Nanobody variants against a helical surface of a Hymenobacter protein

The surface covered by the nanobody lay across helices of the viral A-type inclusion protein from Hymenobacter, where glycines, alanines and leucines sat among arginines, glutamates and glutamines. All complexes were modelled, so structures and binding outcomes alike were predictions rather than measurements.

Target sequence: MLLACQSTPEQSPTGGPAPENTRAAVLQHHDALMARLNGLVQEQLRSKGQLKTLARDTAPEALRRPEARRLRRLLGGLRAAEEAMMTWMHQYQEPDTARLTAHQYEDFWATEAEELRALDRLMSQALDSARTVR

Starting nanobody: QVQLVESGGGLVQPGGSLRLSCAASGRTFRLWVINWVRQPPGKGLEWVSGIDNGGSFTTYADSVEGRFTIIRDNDKKMVYLQMTSLKTEDTAVYYCAKGLAFWGVEVLDYEGQGTQVTVSS

The two are predicted to dock like this:
């Protein structure tokens, strides 16, 4: 790797990609999101347990049904967040720098950065919703 | 970047059926949960249905469960909303959006113009 192009001050604002859109930043952001996967799995297990408890509850169905629907939606969101992160990882391939222009290389990582930021918001909302509404 | 375009709306009588389409562009479509949301006349957005990235997990608002079916075709980059037993209350502009917000529309990303569904005698 040629470090001279990456070592100049102020290159990011005027001549290169924004710092958050670089390969290193994208992979670091993805790794941070992957570290939260255990939390998604644990909230899924908790939601499944709550559904089982609710199914054995003697309260009238009219009182149990809205809570069961809420738990199923929460479970669906938690599962989808996990699957999206796993799909990104399983489909990841290092871009072939021999075949890309500098512009195409930057565009590739900018696209990945945008998608990970959207996934970050959605994962955080799912986890916060699970923790807040126990 | 994923862009979503809605179509298939129209005028239909109560009890009728209609299928909405959502055409996607962008290389990362397969990563996203896709939702349908709607805006009834003079009201705010409300969530209708969602489908996960693989297409195997679907969810529905209570008001449409049993009547609407969400379907996804990742190879064609399409999402559909099959609507049956339509009611006047289903009259709205329908949008498709990416996100995980099965009940909170504020986190959904939608850019399309929507498609008008009108259910009227």
């Amino acid at each position: 790797m040629l470090l001279a192009c990456q070592s100049t001050p102020e290159q990011s604002p005027t001549g290169g990609p924004a710092p958050e859109n670089t390969r290193a930043a994208v992979l670091q952001h993805h790794d941070a999101l992957m570290a939260r996967l255990n939390g998604l799995v644990q909230e899924q297990l908790r939601s499944k347990g709550q559904l089982k408890t609710l199914a054995r509850d003697t309260a009238p169905e009219a009182l149990r049904r809205p809570e069961a629907r809420r738990l199923r939606r929460l479970l669906g969101g938690l599962r989808a967040a996990e699957e999206a992160m796993m799909t990104w990882m399983h489909q990841y391939q290092e871009p072939d720098t021999a075949r890309l222009t500098a512009h195409q290389y930057e565009d590739f990582w900018a696209t990945e950065a945008e998608e990970l930021r959207a996934l970050d918001r959605l994962m955080s909302q799912a986890l916060d919703s699970a923790r807040t509404v126990r | 970047q994923v862009q979503l375009v809605e179509s298939g709306g129209g005028l239909v009588q109560p009890g009728g059926s209609l299928r909405l389409s959502c055409a996607a562009s962008g290389r990362t479509f397969r990563l996203w949960v896709i939702n349908w949301v709607r805006q009834p006349p003079g009201k705010g957005l409300e969530w209708v249905s969602g489908i996960d990235n693989g297409g195997s997990f679907t969810t529905y608002a209570d008001s449409v469960e049993g009547r609407f079916t969400i379907i996804r075709d990742n190879d064609k980059k399409m999402v559909y909303l099959q609507m049956t037993s339509l009611k006047t209350e289903d009259t709205a502009v329908y949008y498709c959006a990416k996100g995980l917000a099965f009940w909170g529309v504020e986190v959904l990303d939608y850019e399309g113009q929507g498609t008008q569904v009108t259910v009227s005698s």

Residues were numbered sequentially along each chain, not by an antibody scheme. Every replacement was made in the nanobody, on the best design so far, called the working design.

1. Alanine in place of Gly99 with proline in place of Phe102, both in the third binding loop (CDR3), was computed to be negative for binding against the starting design. Neither nanobody could be placed reliably on the target, so contacts offered no explanation.

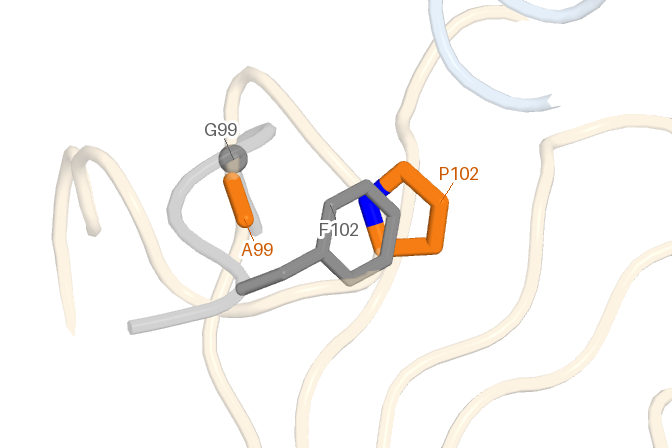
Alanine at 99 and proline at 102, with the old binder laid onto the new pose, old side chains gray, new ones orange, and no target residue (otherwise blue) close enough to draw. Dashes in these pictures mark polar contacts in a single prediction; only those that persist from model to model count as bonds in the text.

2. Tyrosine in place of Trp32, in the first loop (CDR1), pushed predicted binding downward. The new ring was smaller and more polar, but the binding mode remained uncertain and the loss could not be traced to a contact.

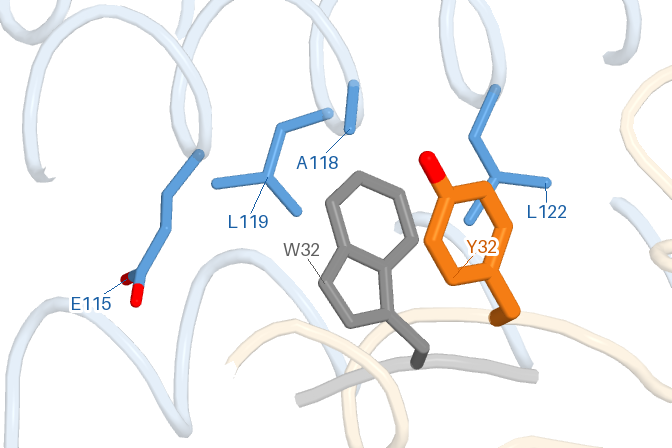
Tyrosine in place of Trp32, with target Glu115, Ala118, Leu119 and Leu122.

3. Phenylalanine in place of Arg27 was expected to weaken binding. It exchanged a flexible, charged CDR1 side chain for a hydrophobic ring, again without a dependable complex to interpret.

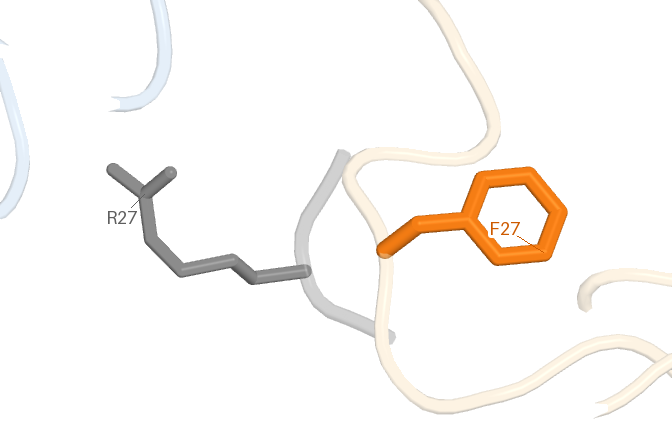
Phenylalanine in place of Arg27, with the old binder laid onto the new pose and no target residue within drawing range.

4. The candidate with tyrosine in place of Gly99 was a weaker predicted binder than the working design, and its placement was also unresolved. Both candidates that added a side chain here had lost ground, suggesting a need for glycine's size or flexibility, although only this one isolated the position.

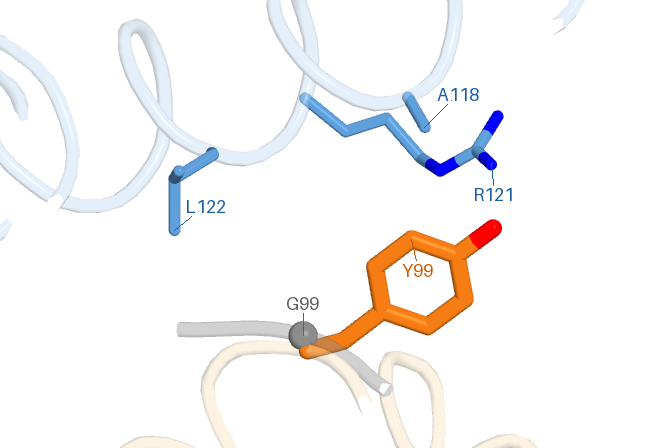
Tyrosine in place of Gly99, with target Ala118, Arg121 and Leu122.

5. For predicted binding, asparagine in place of Gly104 was greatly beneficial. The nanobody now took a defined position on the target, yet Asn104 itself made no lasting contact. The effect may have been indirect, since replacing glycine narrows the conformations open to a loop such as CDR3. This candidate became the working design.

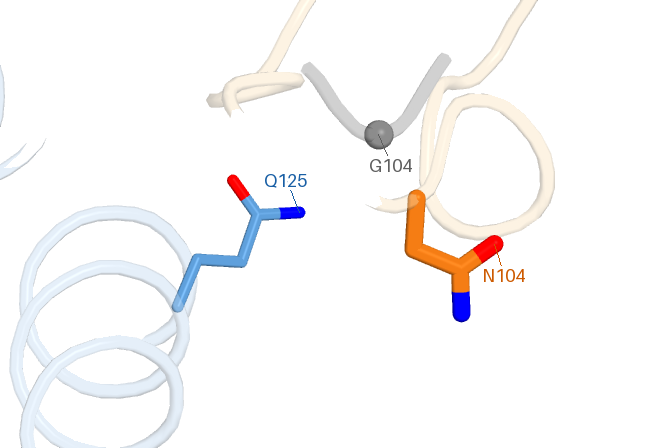
Asparagine in place of Gly104, with target Gln125.

6. Alanine in place of Leu100, in CDR3, was computed to be strongly positive for binding. Leucine had rested against target Gly77, Leu122, Gln125 and Ala126, whereas alanine kept only the Gly77 contact and the backbone hydrogen bond to Gln125. However, the backbones of nanobody Lys98 and Val107 gained hydrogen bonds to that glutamine. The smaller side chain probably let the loop settle closer to the helix. Ala100 was carried forward.

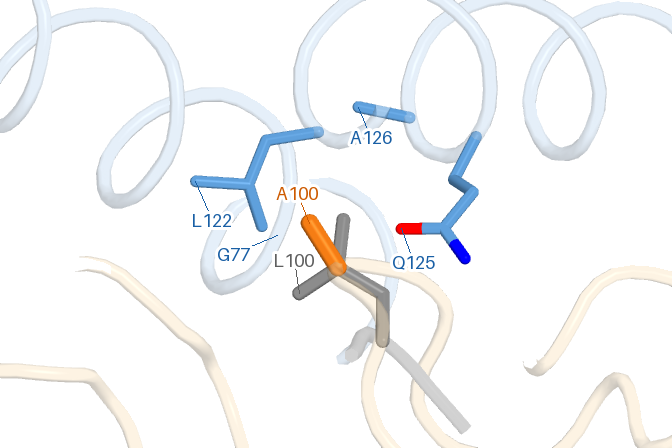
Alanine in place of Leu100, with target Gly77, Leu122, Gln125 and Ala126.

7. Phenylalanine in place of Trp103 with serine in place of Val107 moved predicted binding essentially nowhere. Phenylalanine lay against target Arg73 as tryptophan had, and serine preserved the hydrogen bonds to target Arg121 and Gln125, presumably because these came from the backbone. A new salt bridge between nanobody Glu65 and target Arg69 brought no evident advantage, and neither replacement was kept.

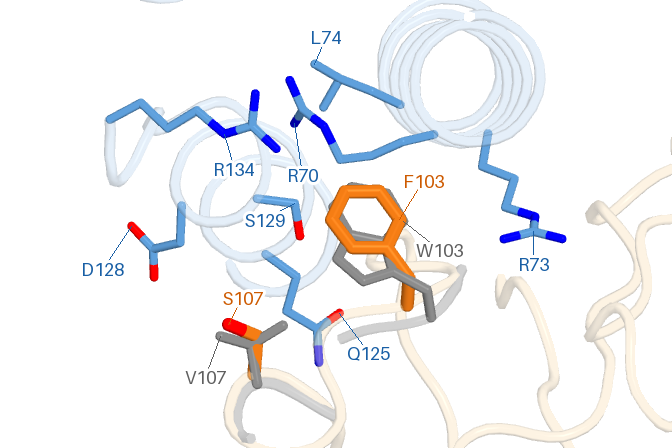
Phenylalanine at 103 and serine at 107, with target residues including Arg73, Gln125, Asp128 and Ser129.

8. Serines in place of Ala101 and Asp109 were expected to weaken binding severely. Position 101 only grazed the target in either form, but Asp109, late in CDR3, had supplied a salt bridge to target Arg121 and a hydrogen bond to Gln125. Both vanished, as did the bond from nanobody Lys98 to target Gln125 and the contact of nanobody Ala100 with target Gly77. Loss of the carboxylate was a plausible cause, though the two replacements were not separated.

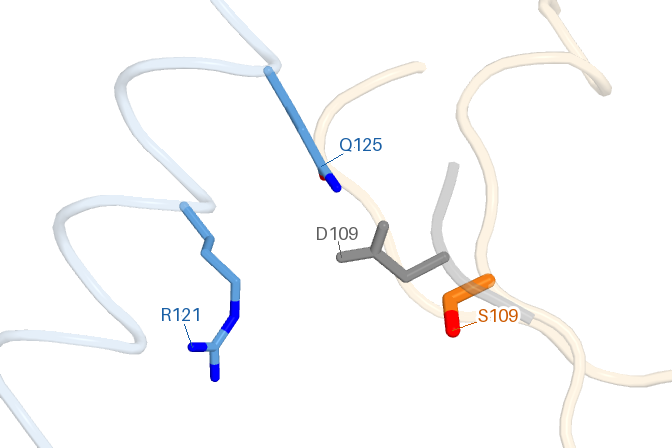
Serine in place of Asp109, with target Arg121 and Gln125.

9. With isoleucine in place of Val33, at the end of CDR1, the nanobody was a weaker predicted binder than the working design. The side chain shifted from target Leu122 to Ala80. Nanobody Leu31 left target Glu115, nanobody Lys98 lost its hydrogen bond, and nanobody Ala100 packed against target Gln125 instead of Gly77. One extra carbon apparently disturbed the fit of both loops.

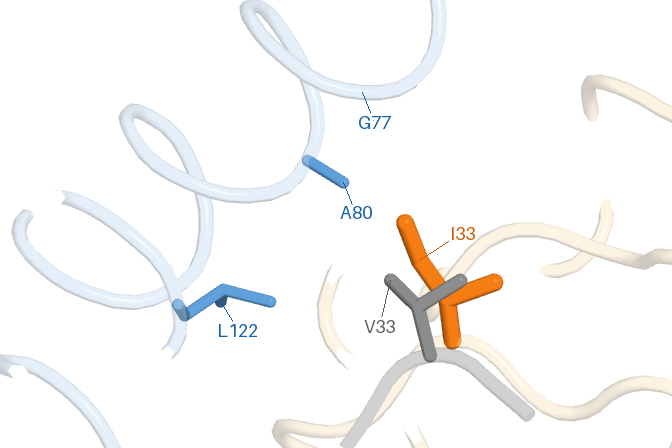
Isoleucine in place of Val33, with target Gly77, Ala80 and Leu122.

10. For modelled binding, proline in place of Asn53 with serine in place of Val107 was very harmful. Asn53, in the second loop (CDR2), had hydrogen-bonded to the backbone of target Ala80, and the new candidate had no reliable placement at all. Because Ser107 had been tolerated in candidate 7, suspicion fell on proline, which cannot donate a hydrogen bond and constrains the backbone, but it was not tested alone.

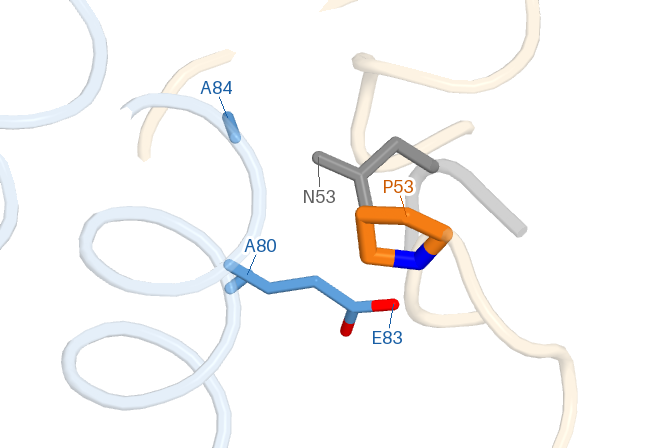
Proline in place of Asn53, with target Ala80, Glu83 and Ala84.

11. Histidine in place of Arg30, in CDR1, was computed to be flat for binding. The salt bridge to target Glu115 disappeared and no stable contact succeeded it. That ion pair seemingly contributed little, as is common when water competes for the charges. The working design retained arginine.

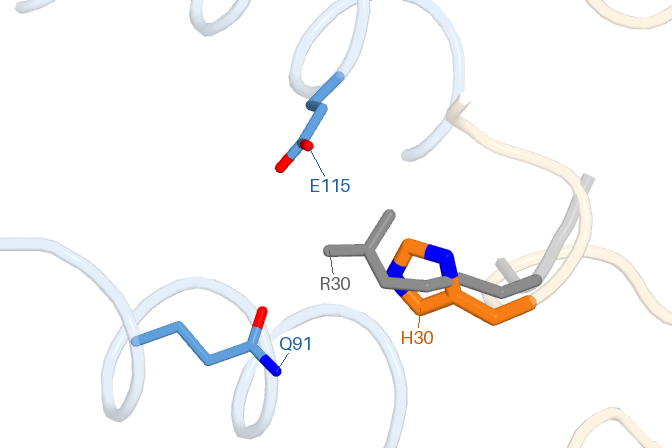
Histidine in place of Arg30, with target Gln91 and Glu115.

12. Tyrosine in place of Lys98, at the base of CDR3, drove predicted binding down. The backbone hydrogen bond to target Gln125 gave way to a glancing contact with Arg121, and nanobody Ala100 again traded packing on target Gly77 for Gln125. The bulky ring may have displaced the loop, which would explain how a side-chain change broke a backbone bond.

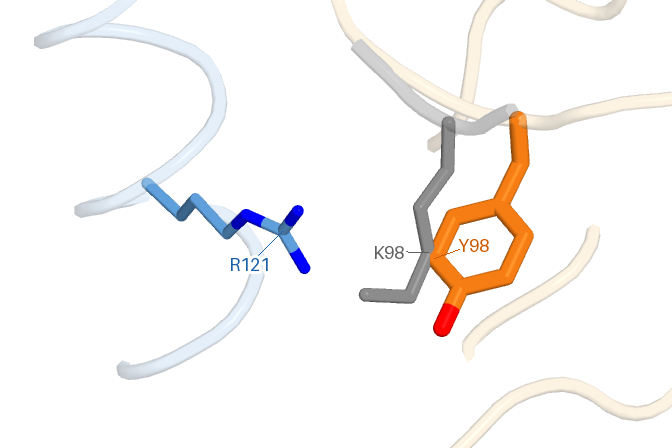
Tyrosine in place of Lys98, with target Arg121.

13. Serine in place of Arg27 was expected to leave binding about unchanged. Arginine had lain along target Thr111 and Glu114, hydrogen-bonding to the former and forming a salt bridge with the latter. Serine offered only a hydrogen bond to Glu114, so the richer contacts appeared dispensable. The replacement was not adopted.

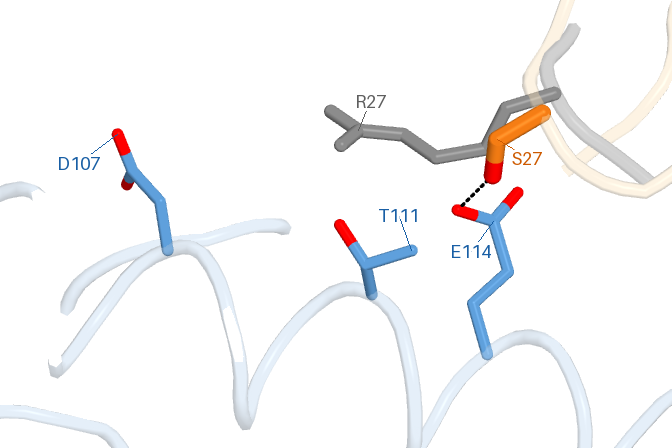
Serine in place of Arg27, with target Asp107, Thr111 and Glu114.

14. The candidate with serine in place of Arg27 and tyrosine in place of Trp32 was a far weaker predicted binder than the working design. Tryptophan had spanned target Ala118, Arg121 and Leu122, whereas tyrosine reached only Ala118, and Ser27 merely brushed the surface. Since serine alone had been neutral, the loss pointed to tyrosine, in agreement with candidate 2. Its smaller ring probably could not cover this stretch of helix as the indole had.

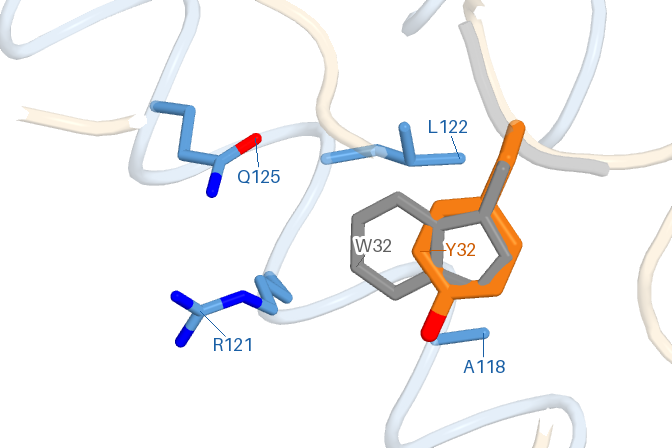
Tyrosine in place of Trp32, with target Ala118, Arg121, Leu122 and Gln125.

15. For predicted binding, asparagine in place of Arg27 with glycine in place of Trp103 was beneficial. Asn27 gave up arginine's salt bridge and hydrogen bond and only skimmed target Thr111, Glu114 and Glu115, while Gly103 lost the packing against target Arg73. The contacts therefore did not explain the gain, and neither replacement could be credited alone. Both entered the working design.

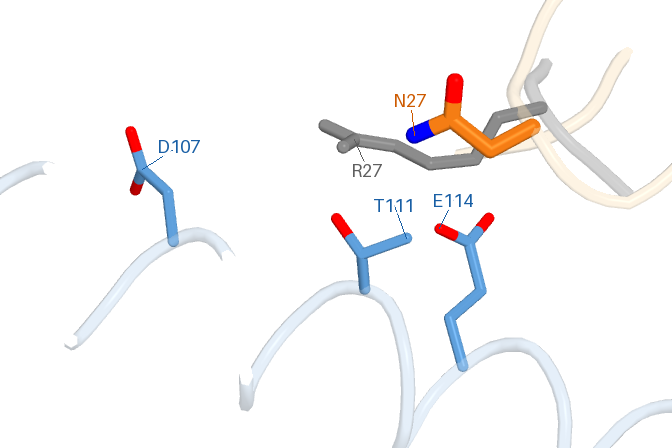
Asparagine in place of Arg27, with target Asp107, Thr111 and Glu114.

16. Leucine in place of Asp109 was computed to be negative for binding. Leucine leaned against target Arg121 but could form neither aspartate's salt bridge to it nor the hydrogen bond to target Gln125. Nanobody Val107 also lost its backbone bond to Arg121. Nonpolar packing, including a new contact between nanobody Ala100 and target Leu122, apparently fell short of compensating.

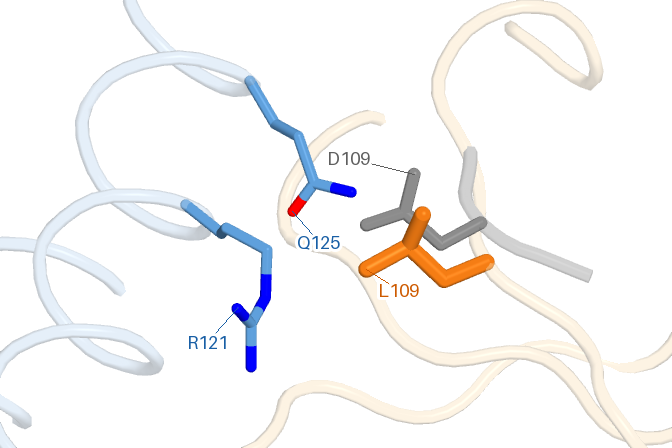
Leucine in place of Asp109, with target Arg121 and Gln125.

17. Histidine in place of Asp109 pushed predicted binding sharply downward. Histidine held neither of aspartate's partners, the backbone bonds from nanobody Lys98 to target Gln125 and from nanobody Val107 to target Arg121 broke, and nanobody Trp32 left target Leu122. New packing of nanobody Leu31 and Ala100 against target Ala84 and Leu122, respectively, did not offset this. Every candidate lacking Asp109 had fared worse, suggesting that its negative charge anchored the loop, with leucine perhaps suffering least because it still touched Arg121.

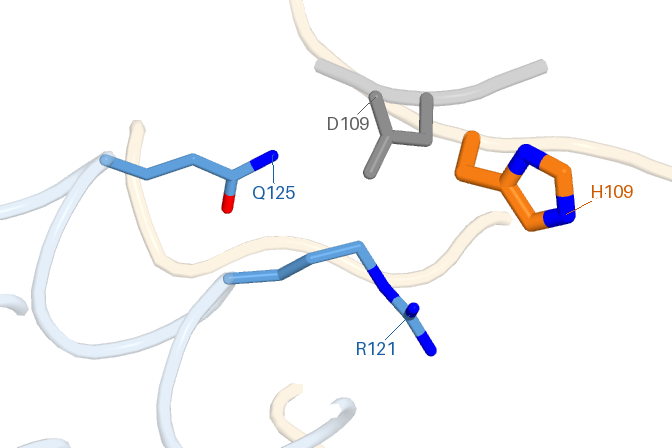
Histidine in place of Asp109, with target Arg121 and Gln125.

The best design overall was candidate 15, which carried Asn27, Ala100, Gly103 and Asn104. Its interface was modelled with confidence, and its predicted binding was far better than that of the start.

Final sequence: QVQLVESGGGLVQPGGSLRLSCAASGNTFRLWVINWVRQPPGKGLEWVSGIDNGGSFTTYADSVEGRFTIIRDNDKKMVYLQMTSLKTEDTAVYYCAKGAAFGNVEVLDYEGQGTQVTVSS

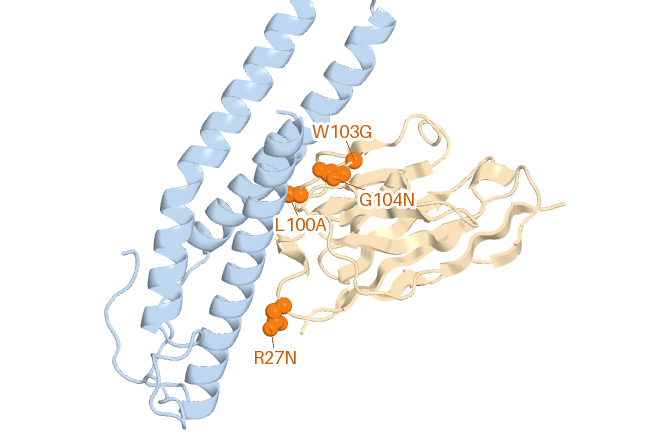
The whole final complex, with the target pale blue, the nanobody pale orange and the side chains that differ from the start as orange spheres.

Taken together, the predictions favored a CDR3 fitted closely against target Arg121 and Gln125, with aspartate at nanobody position 109 engaging both and the backbones of Lys98, Ala100 and Val107 bonding to the glutamine. They preferred a small side chain at 100 and asparagine over glycine at 104. In CDR1 they favored the broad ring of Trp32 over target Ala118, Arg121 and Leu122, with the compact Val33 beside it. Nanobody Asn53 supplied a hydrogen bond to the target backbone that was probably worth preserving.

In the final model, nanobody Trp47, Phe57, Thr59 and Phe102 also covered the patch formed by target Arg73, Gly76 and Gly77, and nanobody Asp62 paired with target Arg69, although none was varied alone. The nanobody's arginines at 27 and 30 and its tryptophan at 103 appeared dispensable. The predictions disfavored added bulk at 33, 99 or 100, tyrosine at 32 or 98, loss of the acid at 109 and, less certainly, proline at 53 or 102.